Substitutions in a minibinder against a Photobacterium EF-hand protein

The target is an EF-hand domain-containing protein from Photobacterium, possibly just one domain of it.

Target sequence: MAIYHDKFIEAKVVQQGKVSSGDIMGAFPLDLKRANEILKFYSVKNTGSIEYSDIEHLYKQTDSFRPLYHNCDPDEVIKAIGLLFK

Starting minibinder: NREFLAELARILKRSRRNRRNDPKVMSEVIRIVFRQLRRILERAAENGEELSESERNVLISLFFDIVIDAIVRVTGLDYERAKRYVLRYWRRQ

Nothing here has been tested at the bench: the structures and all changes in binding are computed predictions.

The first round gives the binder Leu51→Val, Ile66→Thr and Asp69→Ser, and predicted affinity falls. In the binder's third helix, Ile66 lies against the target's Tyr4, Leu84 and Phe85, and Asp69 against its Ala2 and Tyr4. Both replacements only graze the surface, while Val51, in a loop, no longer reaches the target's Lys79. Shorter side chains probably leave the interface underfilled. The starting sequence remains the working design.

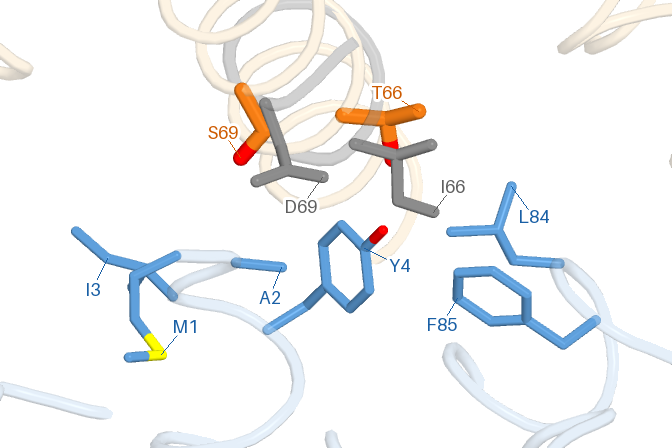
Ile66→Thr and Asp69→Ser near the target's Ala2, Tyr4, Leu84 and Phe85, with old side chains in gray, new ones in orange and target residues in blue. Here and below, any dashes link polar atoms that lie close in one sampled model; the text follows the consensus of the predictions, so the two can differ.

With Glu49→Tyr, Leu51→Tyr and Asp65→Lys, the binder is predicted to bind much more weakly, and its pose changes. Asp65, in the third helix, forms a salt bridge with the target's Lys7, whereas Lys65 pairs with the target's Glu76. Tyr51 hydrogen-bonds to the backbone of target Leu83, and Tyr49 makes little contact. Reversing the charge beside Lys7 may drive the shift.

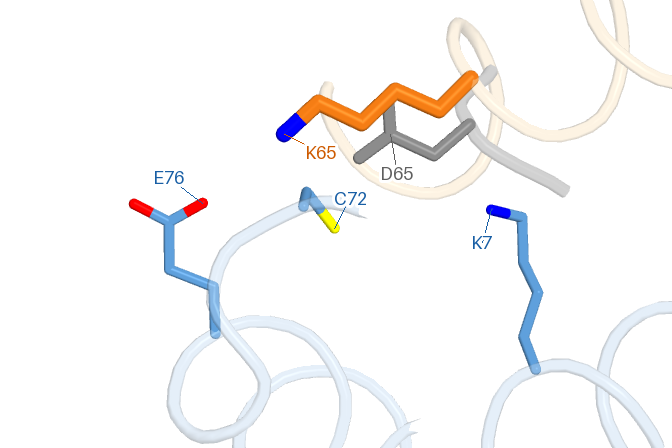
Asp65→Lys with the target's Lys7, Cys72 and Glu76, the old binder superimposed on the new pose.

Next come Ile40→Met, Ile66→Val and Tyr79→Leu, which lower predicted affinity. Met40 in the second helix keeps its contact with the target's Leu84, and Leu79 in the fourth stays against the target's Ile3. Val66, however, loses touch with Leu84. As with threonine, a smaller residue here seems to cover the hydrophobic patch less well.

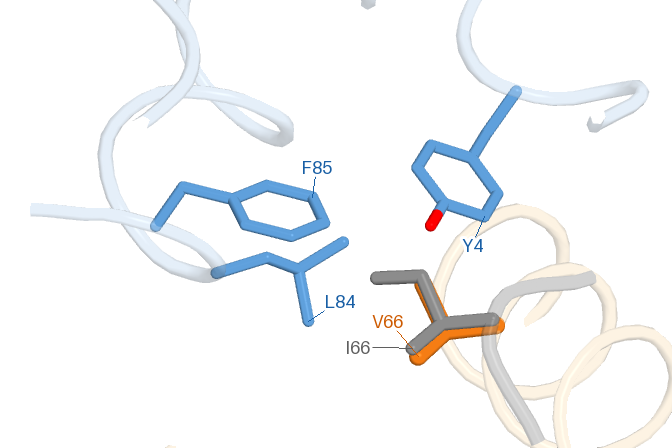
Ile66→Val beside the target's Tyr4, Leu84 and Phe85.

Predicted affinity also falls with Ala44→Gln, Glu49→Arg and Phe63→Tyr. Gln44 and Tyr63 touch the same target residues as their predecessors, Leu83 and Leu84 respectively, and Arg49 finds no lasting partner. Polar groups may sit poorly against those leucines, but the contacts offer no clear explanation.

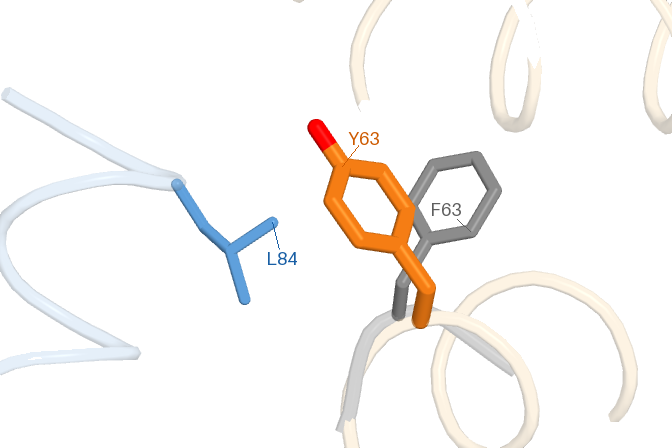
Phe63→Tyr next to the target's Leu84.

The round of Glu49→Lys, Val58→Ile and Leu62→Arg brings a steep fall in predicted affinity, with no reliable placement of the binder. In the working design, Val58 touches the target's Glu76 and Val77, and Leu62 nestles among its Tyr4, Lys7, Val77 and Ile81. An arginine would bring positive charge into a largely hydrophobic spot beside a lysine, making it the likeliest suspect.

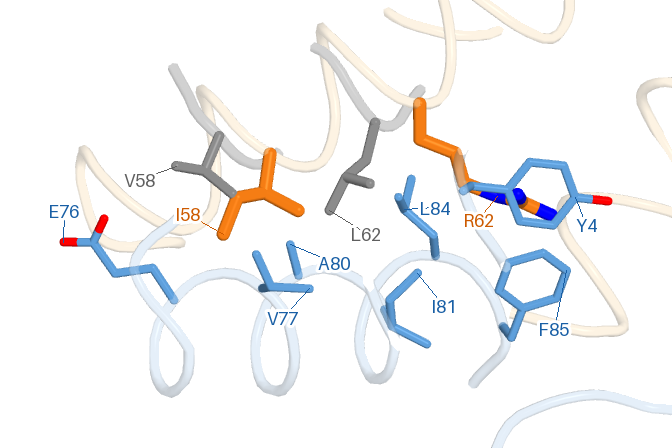
Leu62→Arg and Val58→Ile overlaid on the earlier pose, near the target's Tyr4, Glu76, Val77 and Ile81.

Carrying Leu51→Pro and Phe63→Ala, the binder is predicted to bind more tightly. Both give up contact: Pro51 leaves the target's Lys79 and Leu83, and Ala63 only brushes its Leu84. Meanwhile the binder's Asn1 gains hydrogen bonds to the backbone of target Leu83 and Lys86. Proline may stiffen the loop, or alanine may let the helices settle differently, but the effects cannot be separated. This becomes the working design.

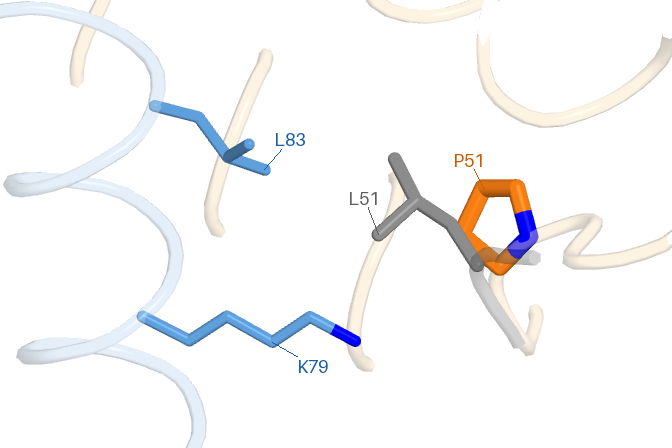
Leu51→Pro beside the target's Lys79 and Leu83.

Ile40→Tyr with Tyr79→Leu sends predicted affinity sharply down. Ile40 now rests against both Leu83 and Leu84 of the target, and tyrosine keeps only Leu83. Leu79 still meets the target's Ile3, but the binder's Leu62 loses target Ile81. A bulky ring at position 40 may disturb the fit of the neighboring helix.

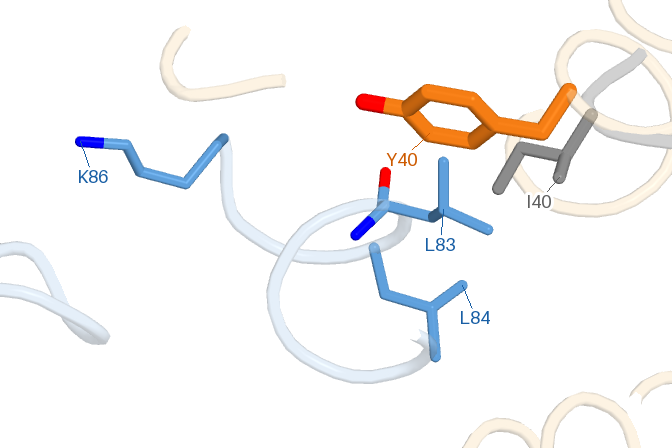
Ile40→Tyr near the target's Leu83, Leu84 and Lys86.

After Asp65→Thr and Tyr79→His, the design is predicted to bind more weakly. Thr65 stays against the target's Ile3 and Tyr4, but trades the salt bridge with Lys7 for a hydrogen bond, and His79 keeps touching Ile3. Losing the charge pair is a plausible cost, though histidine may also be a poorer partner for isoleucine.

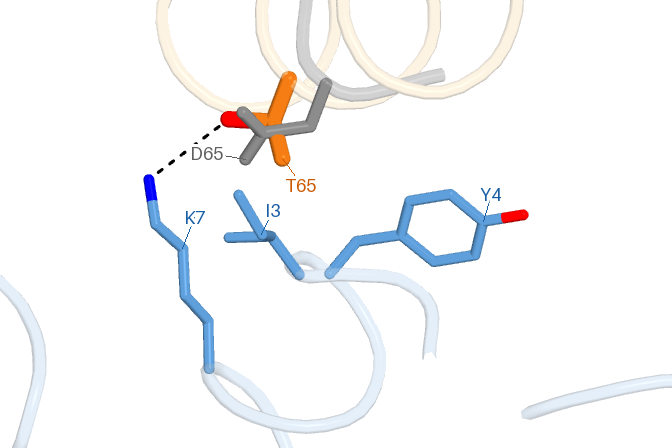
Asp65→Thr with the target's Ile3, Tyr4 and Lys7.

The next round combines Leu5→Ile, Ser27→Asn and Val58→Thr, and predicted affinity rises. Threonine has roughly valine's shape, so it keeps the contacts with the target's Glu76 and Val77 while adding a hydrogen bond to Glu76. In the first helix, position 5 moves from the target's Phe85 to its Pro29, and the binder's Asn1 and Phe4 take up contact with Phe85. The binder's Gln36 also gains a hydrogen bond to the backbone of target Leu84, while Asn27 stays off the interface. No one substitution can claim the gain, and all three join the working design.

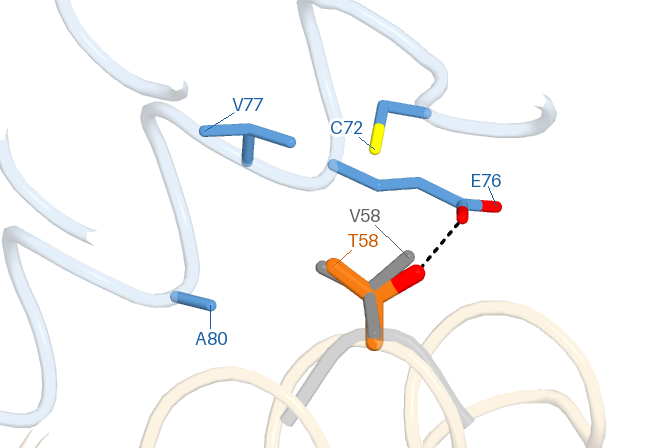
Val58→Thr among the target's Cys72, Glu76, Val77 and Ala80.

Gln36→Tyr and Leu59→Ile produce a large drop in predicted affinity. Tyr36, in the second helix, preserves the hydrogen bond to the target's Leu84 backbone. Leu59, in the third, spans target Ala80 and Leu84, but isoleucine reaches only Ala80, perhaps because it branches closer to the backbone. The binder's Asn1 and Phe4 also lose the target's Phe85.

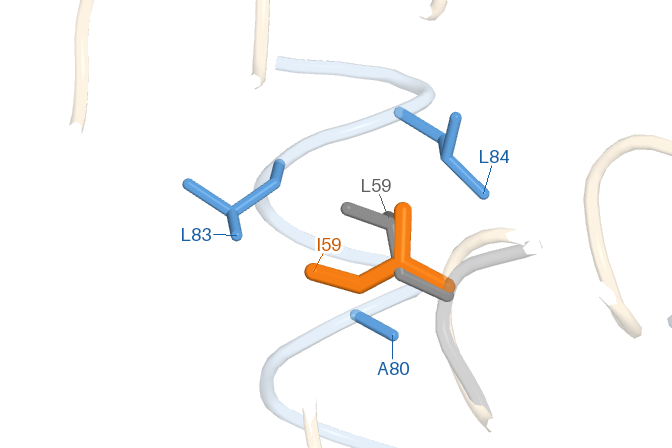
Leu59→Ile facing the target's Ala80, Leu83 and Leu84.

The binder is predicted to bind far more weakly with Val29→Phe and Tyr85→Phe. Neither position, in the second and fourth helices, holds a contact with the target before or after. Yet Asn1 and Phe4 let go of the target's Phe85, and Gln36 loses its hydrogen bond. The effect is presumably indirect, perhaps through the binder's own packing.

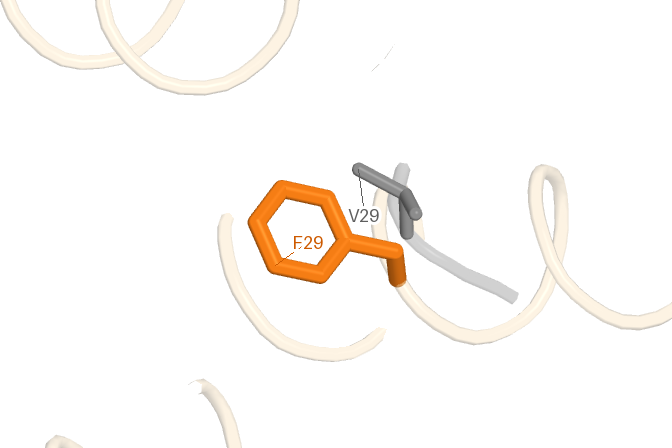
Val29→Phe, with no target residue close enough to draw.

Pro51→Leu, Ser61→Asp and Gln93→Asn leave predicted affinity about level, so the working design stays. Leu51 only skims the target's Lys79 and Leu83, Asp61 drops serine's hydrogen bond to target Lys7, and position 93 remains away from the interface. Restoring leucine at no evident cost suggests that proline is not essential.

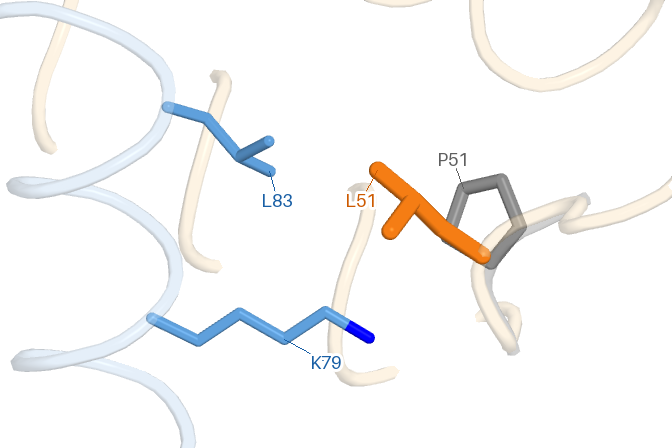
Pro51→Leu near the target's Lys79 and Leu83.

Predicted affinity falls steeply with Asn1→Glu, Gln36→Ala and Leu62→Phe. Glu1 and Ala36 both disengage, giving up their hydrogen bonds to the backbone at the target's C-terminal end. Phe62 keeps leucine's target partners and adds Ile81. The lost bonds may explain the fall, although the larger ring could also crowd its site.

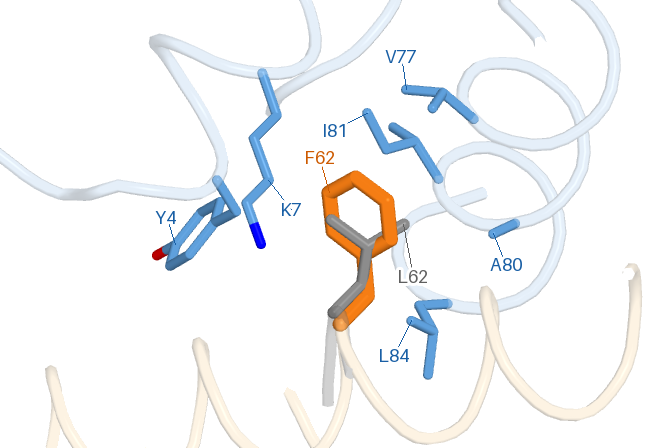
Leu62→Phe among the target's Tyr4, Lys7, Val77 and Ile81.

With Thr58→Lys, Leu59→Val and Asp65→Tyr, the design is predicted to bind much more weakly, and its position on the target becomes uncertain. There are no dependable new contacts to read. The substitutions remove the threonine that bonds to target Glu76, shorten the side chain facing target Leu84 and take away the charge opposite target Lys7, any of which could matter.

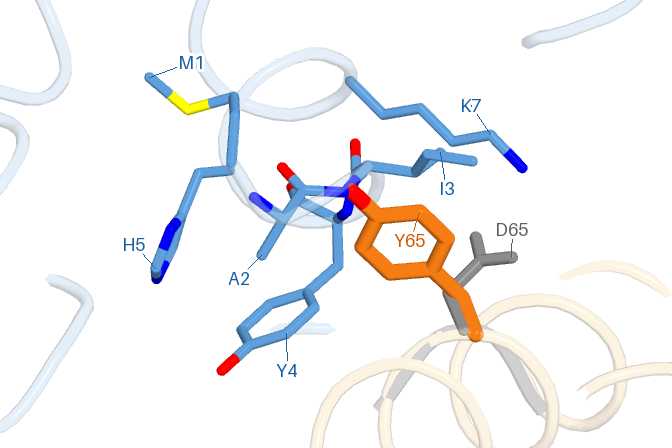
Asp65→Tyr overlaid on the earlier pose, near the target's Ile3, Tyr4 and Lys7.

Ala9→Ser and Ser61→Asp make little difference to predicted affinity and are not kept. Position 9, in the first helix, stays clear of the target. Asp61 again forms no lasting contact with the target's Lys7, despite its opposite charge, so serine's hydrogen bond there looks dispensable.

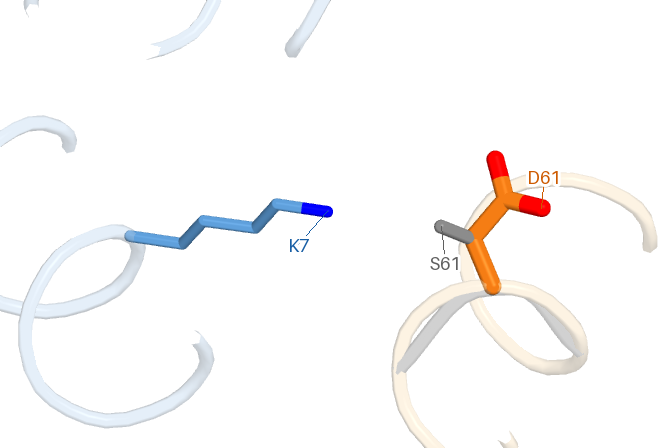
Ser61→Asp beside the target's Lys7.

Predicted affinity holds steady with Asn1→Ser and Arg31→Asp, and the working design is unchanged. Ser1 gives up the target's Leu83 and Phe85 but retains a hydrogen bond to the backbone of Lys86, which may be enough. Position 31, in the second helix, has no target partner with either charge.

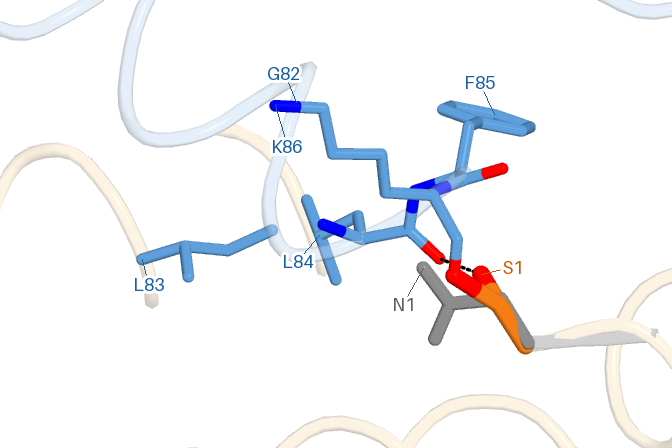
Asn1→Ser alongside the target's Leu83, Phe85 and Lys86.

Pairing Asn1→Ser with Gln36→Tyr lowers predicted affinity. This time Ser1 only grazes the target's Lys86, and Tyr36 leans on target Leu84 without hydrogen-bonding to it. The binder's Phe4 also loses target Phe85. Since Ser1 was tolerated before, suspicion falls on tyrosine or on the combination.

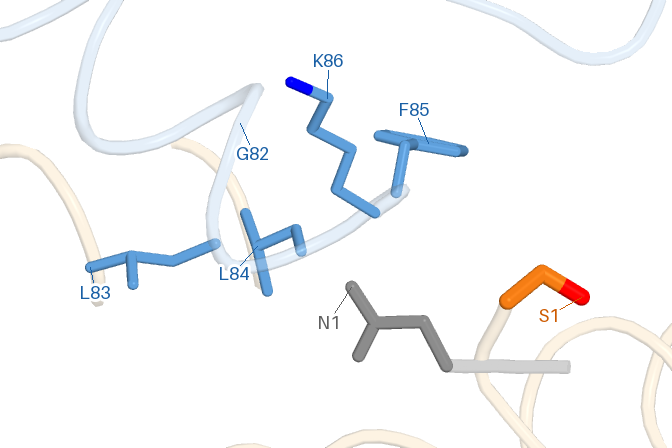
Asn1→Ser by the target's Gly82 to Lys86 stretch.

Given Phe4→Leu and Ile40→Leu, the binder is predicted to bind more weakly. Its Phe4 covers the target's Leu84 and Phe85, whereas leucine scarcely reaches Leu84. Leu40 keeps both target leucines, but Gln36 loses its backbone hydrogen bond. Removing the aromatic ring is the most visible loss, though not an isolated one.

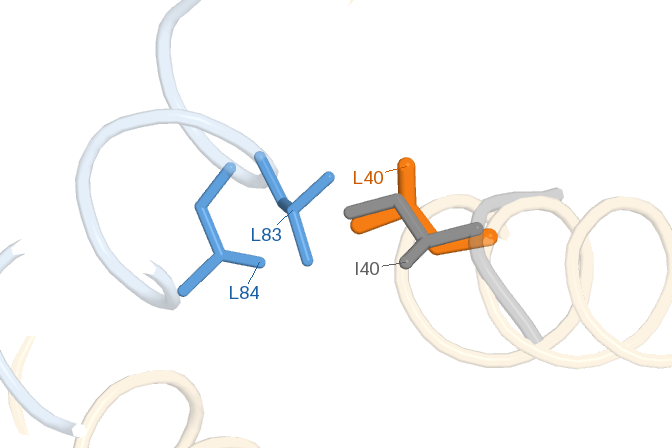
Ile40→Leu against the target's Leu83 and Leu84.

The best design overall carries Leu5→Ile, Ser27→Asn, Leu51→Pro, Val58→Thr and Phe63→Ala. It is predicted to bind more tightly than the start, through a confidently modelled interface.

Final minibinder: NREFIAELARILKRSRRNRRNDPKVMNEVIRIVFRQLRRILERAAENGEEPSESERNTLISLAFDIVIDAIVRVTGLDYERAKRYVLRYWRRQ

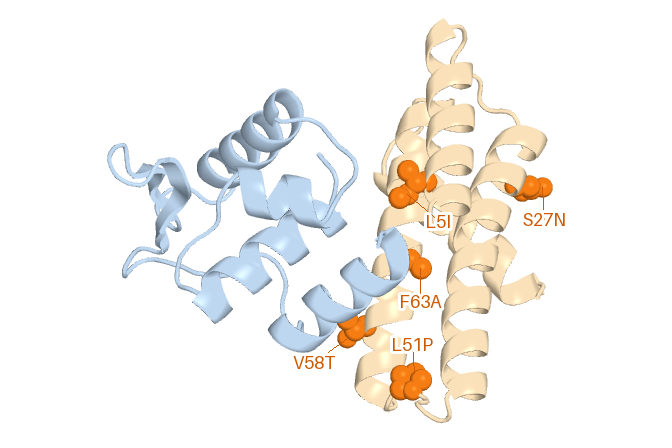
The final complex, with the target in pale blue, the binder in pale orange and side chains that differ from the start as orange spheres.

The predictions favor a binder whose third helix fits closely over the target's hydrophobic surface: leucine at 59 against Ala80 and Leu84, leucine at 62 against Tyr4 and Val77, and isoleucine at 66 against Tyr4 and Phe85. The binder's Phe4 and Ile40 cover the target's Leu83 to Phe85 stretch, and its Tyr79 meets target Ile3, while position 63 can be small. Around this patch, the favored design has aspartate at 65 for target Lys7, threonine at 58 for target Glu76, and Asn1 and Gln36 donating hydrogen bonds to the target's C-terminal backbone. Binder positions 9, 31, 61 and 93 look tolerant.

Because substitutions came in groups, the warnings are inferences. The predictions argue against shrinking binder positions 4, 59 or 66, putting arginine or an aromatic ring at 62, placing tyrosine at 36 or 40, and removing the negative charge at 65. They also call for care with large changes inside the binder, even at residues that never touch the target.